User: A helix tryptophan beside a glutamate marks the site on my target, an Activator of Hsp90 ATPase-like protein from Bacteroidota. The binder is a nanobody.

Target: MKKLEFKINIAANPQKVWDTMLNLETYQEWVGVSWPGSTYKGEWKQGQELRFVSTEGGGTLAKVEELQPQAYIFAKHIAVINNDGTEDRSSEIAQGWIGTTEAYTFTESNGGTELKVELHTSPEWESMFNEGWPDALAKLKEICERP

Starting binder: EVQLVESGGGLVQPGGSLRLSCAASGRHSFFLAMAWYRQAPGKGRELVAGIEITGTADYADSVKGRFTISRDNAKNTLYLQMNSLRPEDTAVYYCVATNRFLSLEELGRPDLFGYWGQGTLVTVSS

Predicted starting complex, target first:
């Protein structure tokens, strides 16, 4: 497993950043700059499962292991979702994905928010995350800072 | 915009070899699966070989043991080494890619690949 970390400072309070990050319409906007067609199904509640899917099909299933509103989210990937909607836990690609994690930390700083994204992931995903996360976070910042 | 550009096609004698390359360029041109498809005159598109981001590959029965697919994730490049070429291998070869999670069986479904190159012609003839 490799640890990846991305940080961004956003001139908005943690509540605004949290709401913008998780609201489905704005989620699709900021994630979509790097991963077009991304959406999710489910609720952001501790212990619940979220389906992160593309409008073209396929995606991942994650469990929200910990959630502290406006402060922290920790999620663990538990399956790959095939194009036909079935869950895959046995293929080589699924085995490399299952057990990987995403953590989001929202820290209030100087009237704004420092958002930290921490990934524990397999090496084959590293280039995709390093390419995609900075652009996605820059878009999230742009949306949060709109008048 | 993402572009896939094939190279390495040409005319070759039966029994000969060719190596096809496909360069992916553009913002966010990292793919979960890539493949080579081919289309002979008057026929539909068929899978030649596919490879997942992990390096796991699958091949059409007609090319097993003769062709090798590989990818270089650092160079964002897909390859097809084609050995022991036969006249029936004559076709336009397409580099294809997707950002979807696909099973190995799904690599044979051309409608699941959102990115297609322009193709490179391989002719195997005396």
């Amino acid at each position: 497993m490799k640890k990846l970390e991305f940080k961004i400072n956003i001139a908005a309070n943690p509540q605004k950043v949290w709401d913008t990050m998780l609201n489905l319409e704005t989620y699709q906007e900021w994630v979509g700059v790097s991963w077009p067609g991304s959406t999710y199904k489910g609720e952001w509640k501790q212990g619940q499962e979220l389906r992160f899917v593309s409008t073209e099909g396929g995606g991942t299933l994650a469990k929200v292991e910990e959630l502290q509103p406006q402060a922290y989210i920790f999620a663990k990937h538990i399956a790959v979702i095939n194009n036909d909607g079935t869950e895959d836990r046995s293929s080589e690609i699924a085995q490399g994905w299952i057990g990987t994690t995403e953590a989001y930390t929202f820290t209030e700083s100087n009237g704004g928010t420092e958002l930290k994204v921490e990934l524990h992931t397999s090496p084959e995903w590293e280039s995709m995350f390093n390419e995609g996360w900075p652009d996605a976070l820059a878009k999230l910042k742009e949306i949060c800072e709109r008048p | 915009e993402v572009q896939l550009v094939e190279s390495g096609g040409g005319l070759v004698q039966p029994g000969g070899s060719l190596r096809l390359s496909c360069a992916a360029s553009g913002r966010h041109s990292f793919f979960l699966a890539m493949a080579w498809y081919r289309q002979a005159p008057g026929k539909g598109r068929e899978l030649v070989a596919g490879i997942e981001i992990t390096g796991t590959a699958d091949y059409a029965d007609s090319v097993k043991g003769r062709f090798t697919i590989s990818r270089d994730n650092a160079k964002n490049t897909l390859y097809l080494q084609m050995n022991s070429l036969r006249p029936e291998d004559t076709a336009v070869y397409y580099c294809v890619a997707t950002n979807r999670f696909l099973s190995l069986e799904e690599l044979g479904r051309p409608d699941l690949f959102g990115y297609w190159g322009q193709g490179t012609l391989v002719t195997v003839s005396s």

What holds them together?

Expert: Every structure and binding verdict here is computed, not measured. Numbering is sequential along each chain, with no antibody scheme. Binder CDR2 meets that tryptophan, target Trp125. CDR1 lies along target Met128, Glu131 and Asp135, while CDR3 reaches target Glu56, Val80 and Ile93.

User: Binder Phe101 in CDR3 nestles against target Gly59, Thr60, Val80, Ile93 and Trp97. In what direction, if any, would p.Phe101Ser move binding?

Expert: Downward, by prediction, so the start remains the running best. No reliable pose emerges. Serine is probably too small and polar for this largely nonpolar patch.

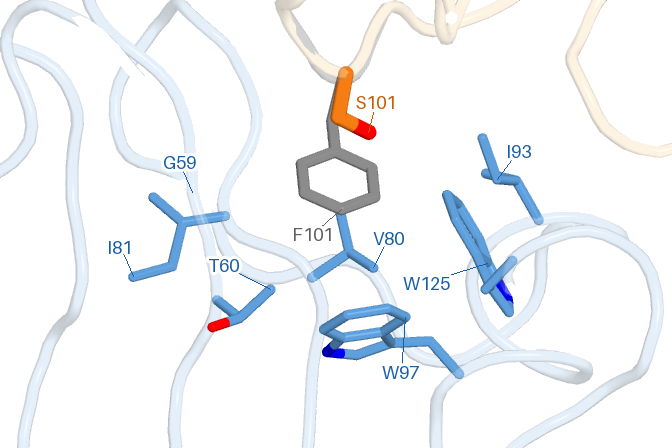
The p.Phe101Ser variant is overlaid on the earlier pose near target Val80, Ile93 and Trp97, with the old side chain gray, the new orange and target residues blue. In every panel, a dashed line is a polar contact in that particular model; a bond that most other predictions lack is treated as absent in the text.

User: Binder Ile53 in CDR2 touches target Glu124 and Trp125. In CDR3, Arg100 hydrogen-bonds to target Glu56's backbone and Leu112 grazes target Asn83. Would p.Ile53Val, p.Arg100Asn and p.Leu112Asp raise or lower binding?

Expert: Lower it, the prediction says. The candidate's placement is uncertain. Shorter side chains may lose their reach, and aspartate may suit this acidic site poorly.

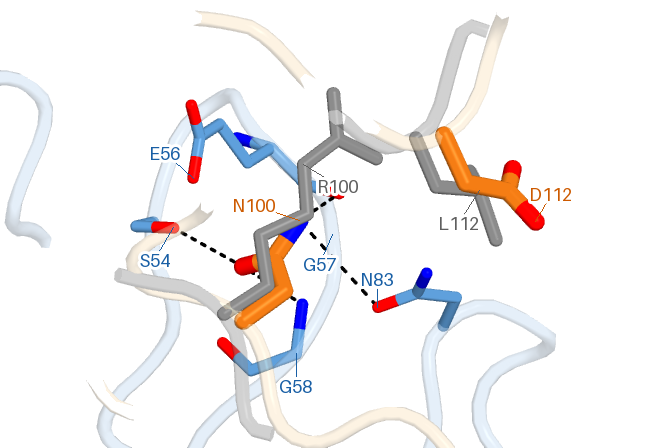
Swaps p.Arg100Asn and p.Leu112Asp appear with target Glu56 and Asn83.

User: Binder Thr54 in CDR2 meets target Glu92, Ile93 and Glu124. In CDR3, Glu106 brushes target Asn83 and Asp84, while Phe113 has no lasting contact. How should p.Thr54Val, p.Glu106Gln and p.Phe113Tyr together rank against the running best?

Expert: Below it in predicted binding. Without a dependable pose, contacts cannot explain the drop.

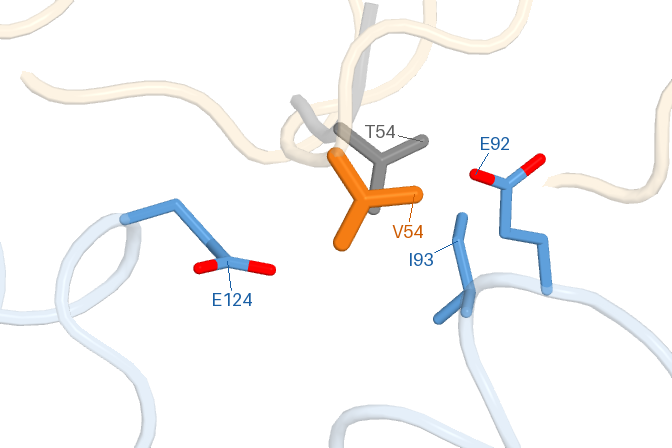
Swap p.Thr54Val is shown with target Glu92, Ile93 and Glu124.

User: Binder His28 in CDR1 touches target Ser34 and hydrogen-bonds to target Glu131 and Asp135; binder Ile53 rests on target Glu124 and Trp125. Does p.His28Tyr with p.Ile53Phe improve binding?

Expert: No, predicted binding declines, and the geometry is unresolved. Either larger side chain might crowd the target helices.

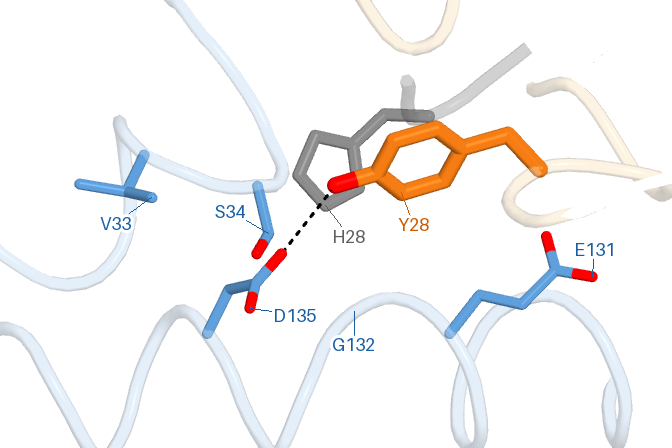
Swap p.His28Tyr appears with target Ser34, Glu131 and Asp135.

User: Binder Ile53, Thr54 and Phe101 between them cover target Trp125, Glu124, Ile93 and Val80. Will p.Ile53Trp, p.Thr54Phe and p.Phe101Leu let the binder engage more strongly?

Expert: No, less strongly, as modelled, with no trustworthy pose. Extra CDR2 bulk or the missing CDR3 ring could be responsible.

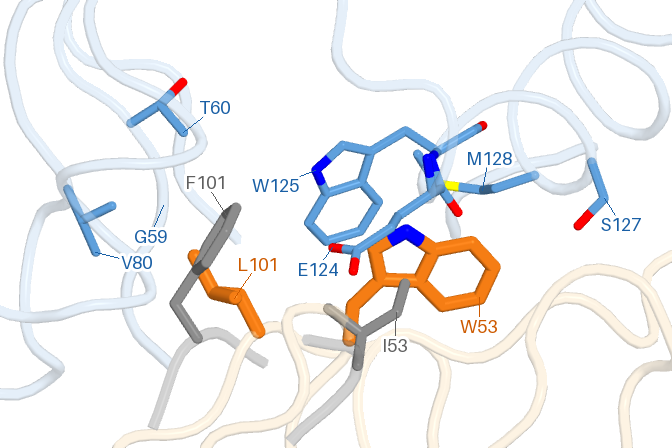
Swaps p.Phe101Leu and p.Ile53Trp are drawn with target Val80, Glu124 and Trp125.

User: In CDR1, binder His28 bonds to target Glu131 and Asp135, and binder Phe30 leans on target Met128. Could p.His28Lys with p.Phe30Trp boost binding?

Expert: No, predicted binding stays about level, so the start stands. Lys28 keeps the backbone bond to target Glu131, forms a salt bridge with target Asp135 and bonds to target Val33's backbone. Trp30 touches target Trp35 and Met128. The new contacts may simply offset lost histidine packing.

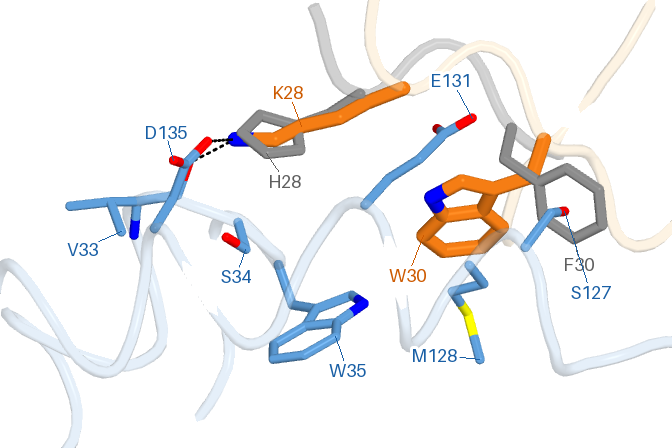
Swaps p.His28Lys and p.Phe30Trp appear with target Trp35, Met128 and Asp135.

User: Binder Phe30 touches target Met128, binder Thr54 meets target Glu92, Ile93 and Glu124, and neighbouring Gly55 has no stable partner. Which way would p.Phe30His, p.Thr54Val and p.Gly55Lys move binding?

Expert: Upward, by prediction, and all three carry forward. His30 lies against target Ser127 and Met128 and hydrogen-bonds to target Glu131. Lys55 forms a salt bridge with target Glu124. Val54 only skims the surface, and binder His28 loses its bonds to target Glu131 and Asp135. Pairing the two glutamates plausibly outweighs that, though no swap is isolated.

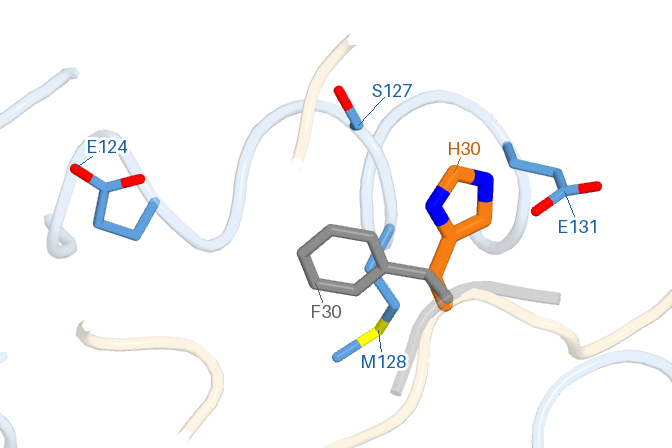
Swap p.Phe30His is shown with target Ser127, Met128 and Glu131.

User: In CDR3, binder Leu102 grazes target Asn83, and binder Ser103 holds nothing steadily. Would p.Leu102Val with p.Ser103Tyr raise or lower binding?

Expert: Lower it sharply, in the prediction, leaving no credible pose. A branched valine or bulky tyrosine might distort the loop carrying binder Phe101.

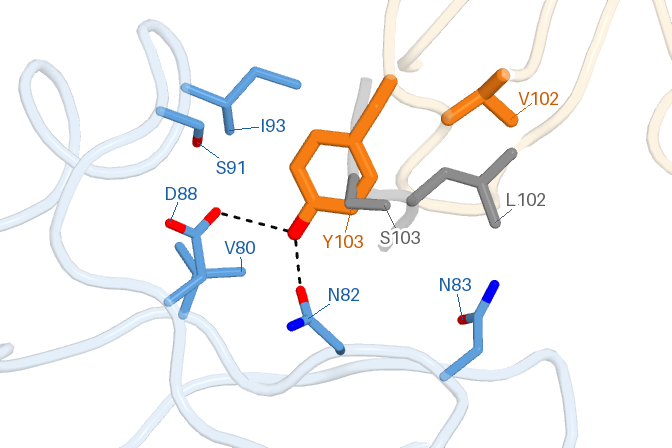
Swaps p.Ser103Tyr and p.Leu102Val appear with target Asn82 and Asn83.

User: Binder Leu32 in CDR1 sits against target Trp125. Where should p.Leu32Ile rank?

Expert: Above the running best in predicted binding, so it is kept. Ile32 touches the same tryptophan, while binder Phe101 loses contact with target Gly58. Isoleucine's shape may fit better, but the contacts do not explain the gain.

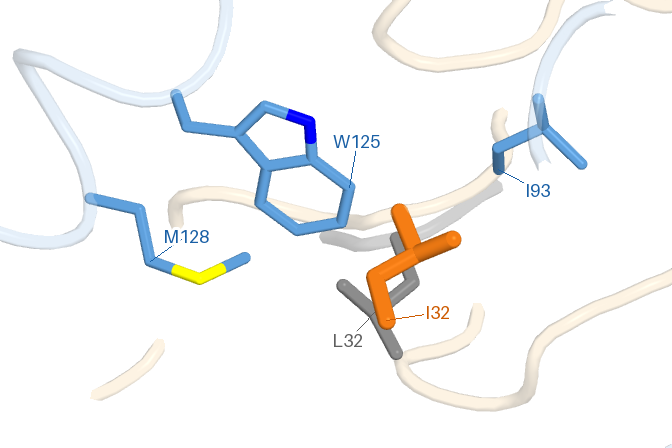
Swap p.Leu32Ile is drawn with target Ile93, Trp125 and Met128.

User: Binder Ile53 also presses on target Trp125. Does p.Ile53Ser improve binding?

Expert: No, predicted binding declines steeply. Ser53 merely brushes target Glu124, which loses its salt bridge to binder Lys55 and its hydrogen bond to framework Asn73. New CDR3 bonds to target Asn83 do not compensate. Isoleucine's nonpolar contact probably holds CDR2 in position.

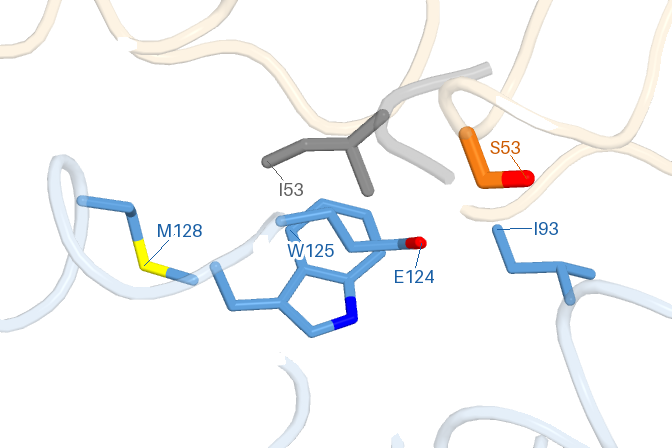
Swap p.Ile53Ser appears with target Glu124 and Trp125.

User: Binder His30, Ile32 and Lys55 engage target Glu131, Trp125 and Glu124 respectively. Will p.His30Tyr, p.Ile32Tyr and p.Lys55Arg make the binder hold more strongly?

Expert: No, far less strongly, as computed. Tyr30 keeps the packing but lacks the hydrogen bond to target Glu131. Tyr32 touches target Trp125 and Met128, and Arg55 retains the salt bridge. The missing bond or added bulk may be the cost.

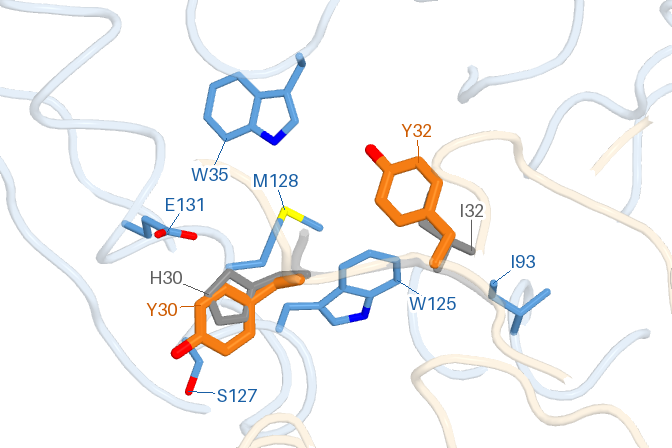
Swaps p.His30Tyr and p.Ile32Tyr are shown with target Trp125, Met128 and Glu131.

User: Binder Ser103, Glu105 and Asp111 in CDR3 all lack persistent target contacts. Could p.Ser103Thr, p.Glu105Asp and p.Asp111Glu boost binding?

Expert: Yes, a boost is predicted, and this candidate becomes the running best. Thr103 meets target Asn82; the other two remain unengaged. Binder Leu102 settles against target Asn83, whose backbone now hydrogen-bonds to that of binder Phe101. Some contacts go, including a salt bridge from binder Arg100 to target Glu56. Together the swaps may seat the loop better.

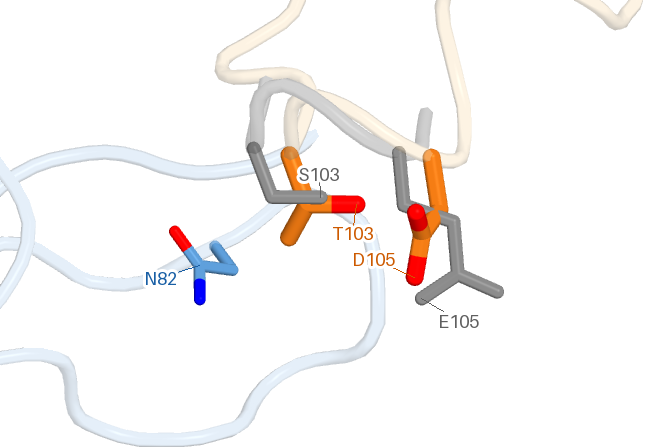
Swaps p.Ser103Thr and p.Glu105Asp appear with target Asn82.

User: Binder His30 bonds to target Glu131, while Ala33 in CDR1 and Gly114 in CDR3 have no regular target partner. In what direction would p.His30Trp, p.Ala33Asp and p.Gly114Asp move binding?

Expert: Far downward, by prediction, with no settled pose. Tryptophan at position 30 appears in an earlier candidate that holds level, so the aspartates may be disturbing the loops, although losing histidine could also matter.

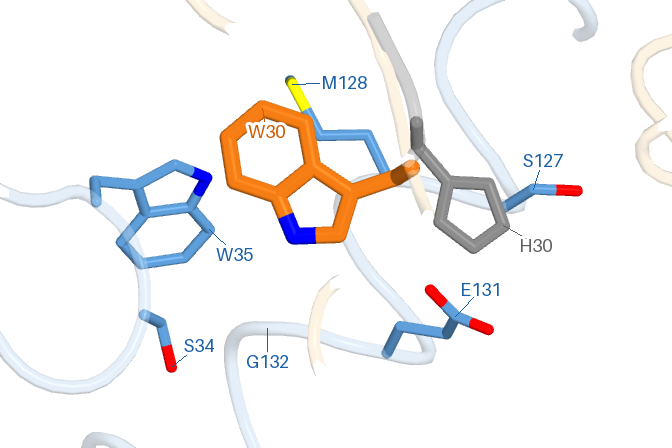
Swap p.His30Trp is drawn with target Trp35, Met128 and Glu131.

User: Binder His28 now touches target Pro36 and bonds to target Ser34's backbone. In CDR3, Leu102 meets target Asn83 and Tyr115 skims target Glu56. Would p.His28Pro, p.Leu102Tyr and p.Tyr115Arg raise or lower binding?

Expert: They are expected to lower it greatly. Pro28 hardly reaches target Ser34 and Glu131, and the other two make no lasting contact. Binder Ser29 gains bonds to target Glu131, but binder Arg27, Arg100 and Phe101 lose theirs to the target backbone, suggesting that both loops shift.

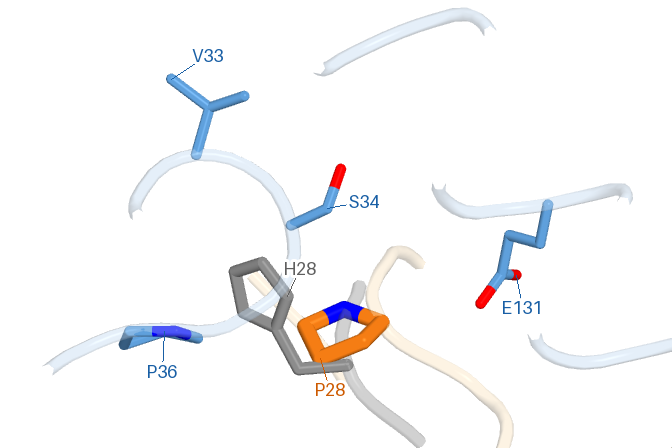
Swap p.His28Pro appears with target Ser34, Pro36 and Glu131.

User: Binder Glu52 in CDR2 grazes target Ile93, and Leu107 in CDR3 has no consistent contact. How should p.Glu52Asp with p.Leu107Trp rank?

Expert: Above the running best in computed binding, so both are kept. Neither gains a contact, so the effect may be indirect. Binder His28 trades its target Pro36 contact and Ser34 bond for a backbone bond to target Glu131 and contact with target Asp135. Binder Ile32 reaches target Met128, while binder Leu102 loosens from target Asn83.

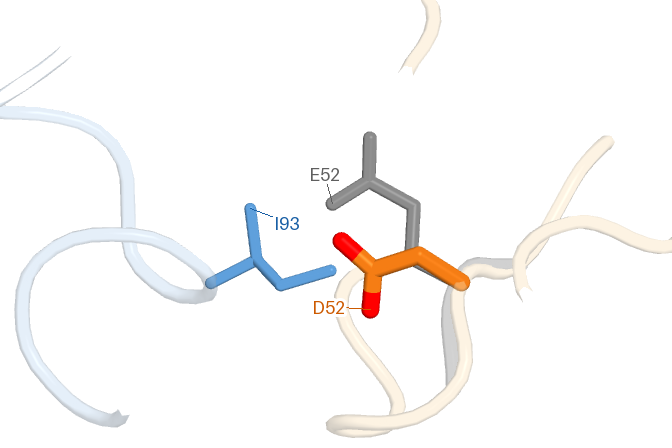
Swap p.Glu52Asp is shown with target Ile93.

User: Binder Gly26 in CDR1 lightly touches target Glu131. Does p.Gly26Val improve binding?

Expert: No, predicted binding declines. Val26 finds no steady partner, and binder Thr103 and Glu106 lose packing against target Asn82 and Asn83, despite gains elsewhere. Glycine may allow a loop shape that valine resists.

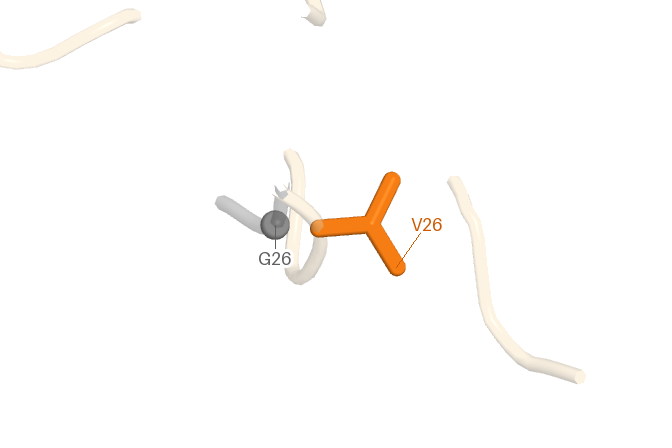
Swap p.Gly26Val is shown with no target residue near enough to draw.

User: Which design is best overall?

Expert: The candidate that adds p.Glu52Asp and p.Leu107Trp. It also carries p.Phe30His, p.Leu32Ile, p.Thr54Val, p.Gly55Lys, p.Ser103Thr, p.Glu105Asp and p.Asp111Glu. Its predicted binding is far better than the start's, and its interface is confidently modelled.

Final binder: EVQLVESGGGLVQPGGSLRLSCAASGRHSHFIAMAWYRQAPGKGRELVAGIDIVKTADYADSVKGRFTISRDNAKNTLYLQMNSLRPEDTAVYYCVATNRFLTLDEWGRPELFGYWGQGTLVTVSS

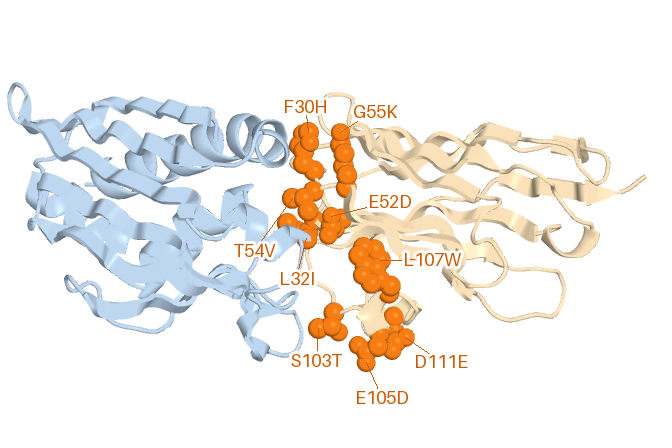
The final complex shows the target pale blue, the binder pale orange and side chains differing from the start as orange spheres.

User: What does this target want from a binder?

Expert: The predictions favor a nonpolar core ringed by partners for the target's acids. Single swaps support an aromatic binder Phe101 against target Val80 and Ile93, and branched, nonpolar binder Ile32 and Ile53 against target Trp125.

Contacts and grouped swaps suggest the rest: binder Arg27 and His28 for target Asp135, a hydrogen-bonding binder His30 for target Glu131, and a positive binder Lys55 for target Glu124. In CDR3, a compact Thr103 meets target Asn82, while polar Arg100 and Glu106 bond to target Asn83.

The predictions disfavor serine at binder positions 53 and 101, and valine at 26. Less certainly, because other swaps accompany them, they disfavor proline at 28 and large aromatics at 32, 53, 54, 102 and 103.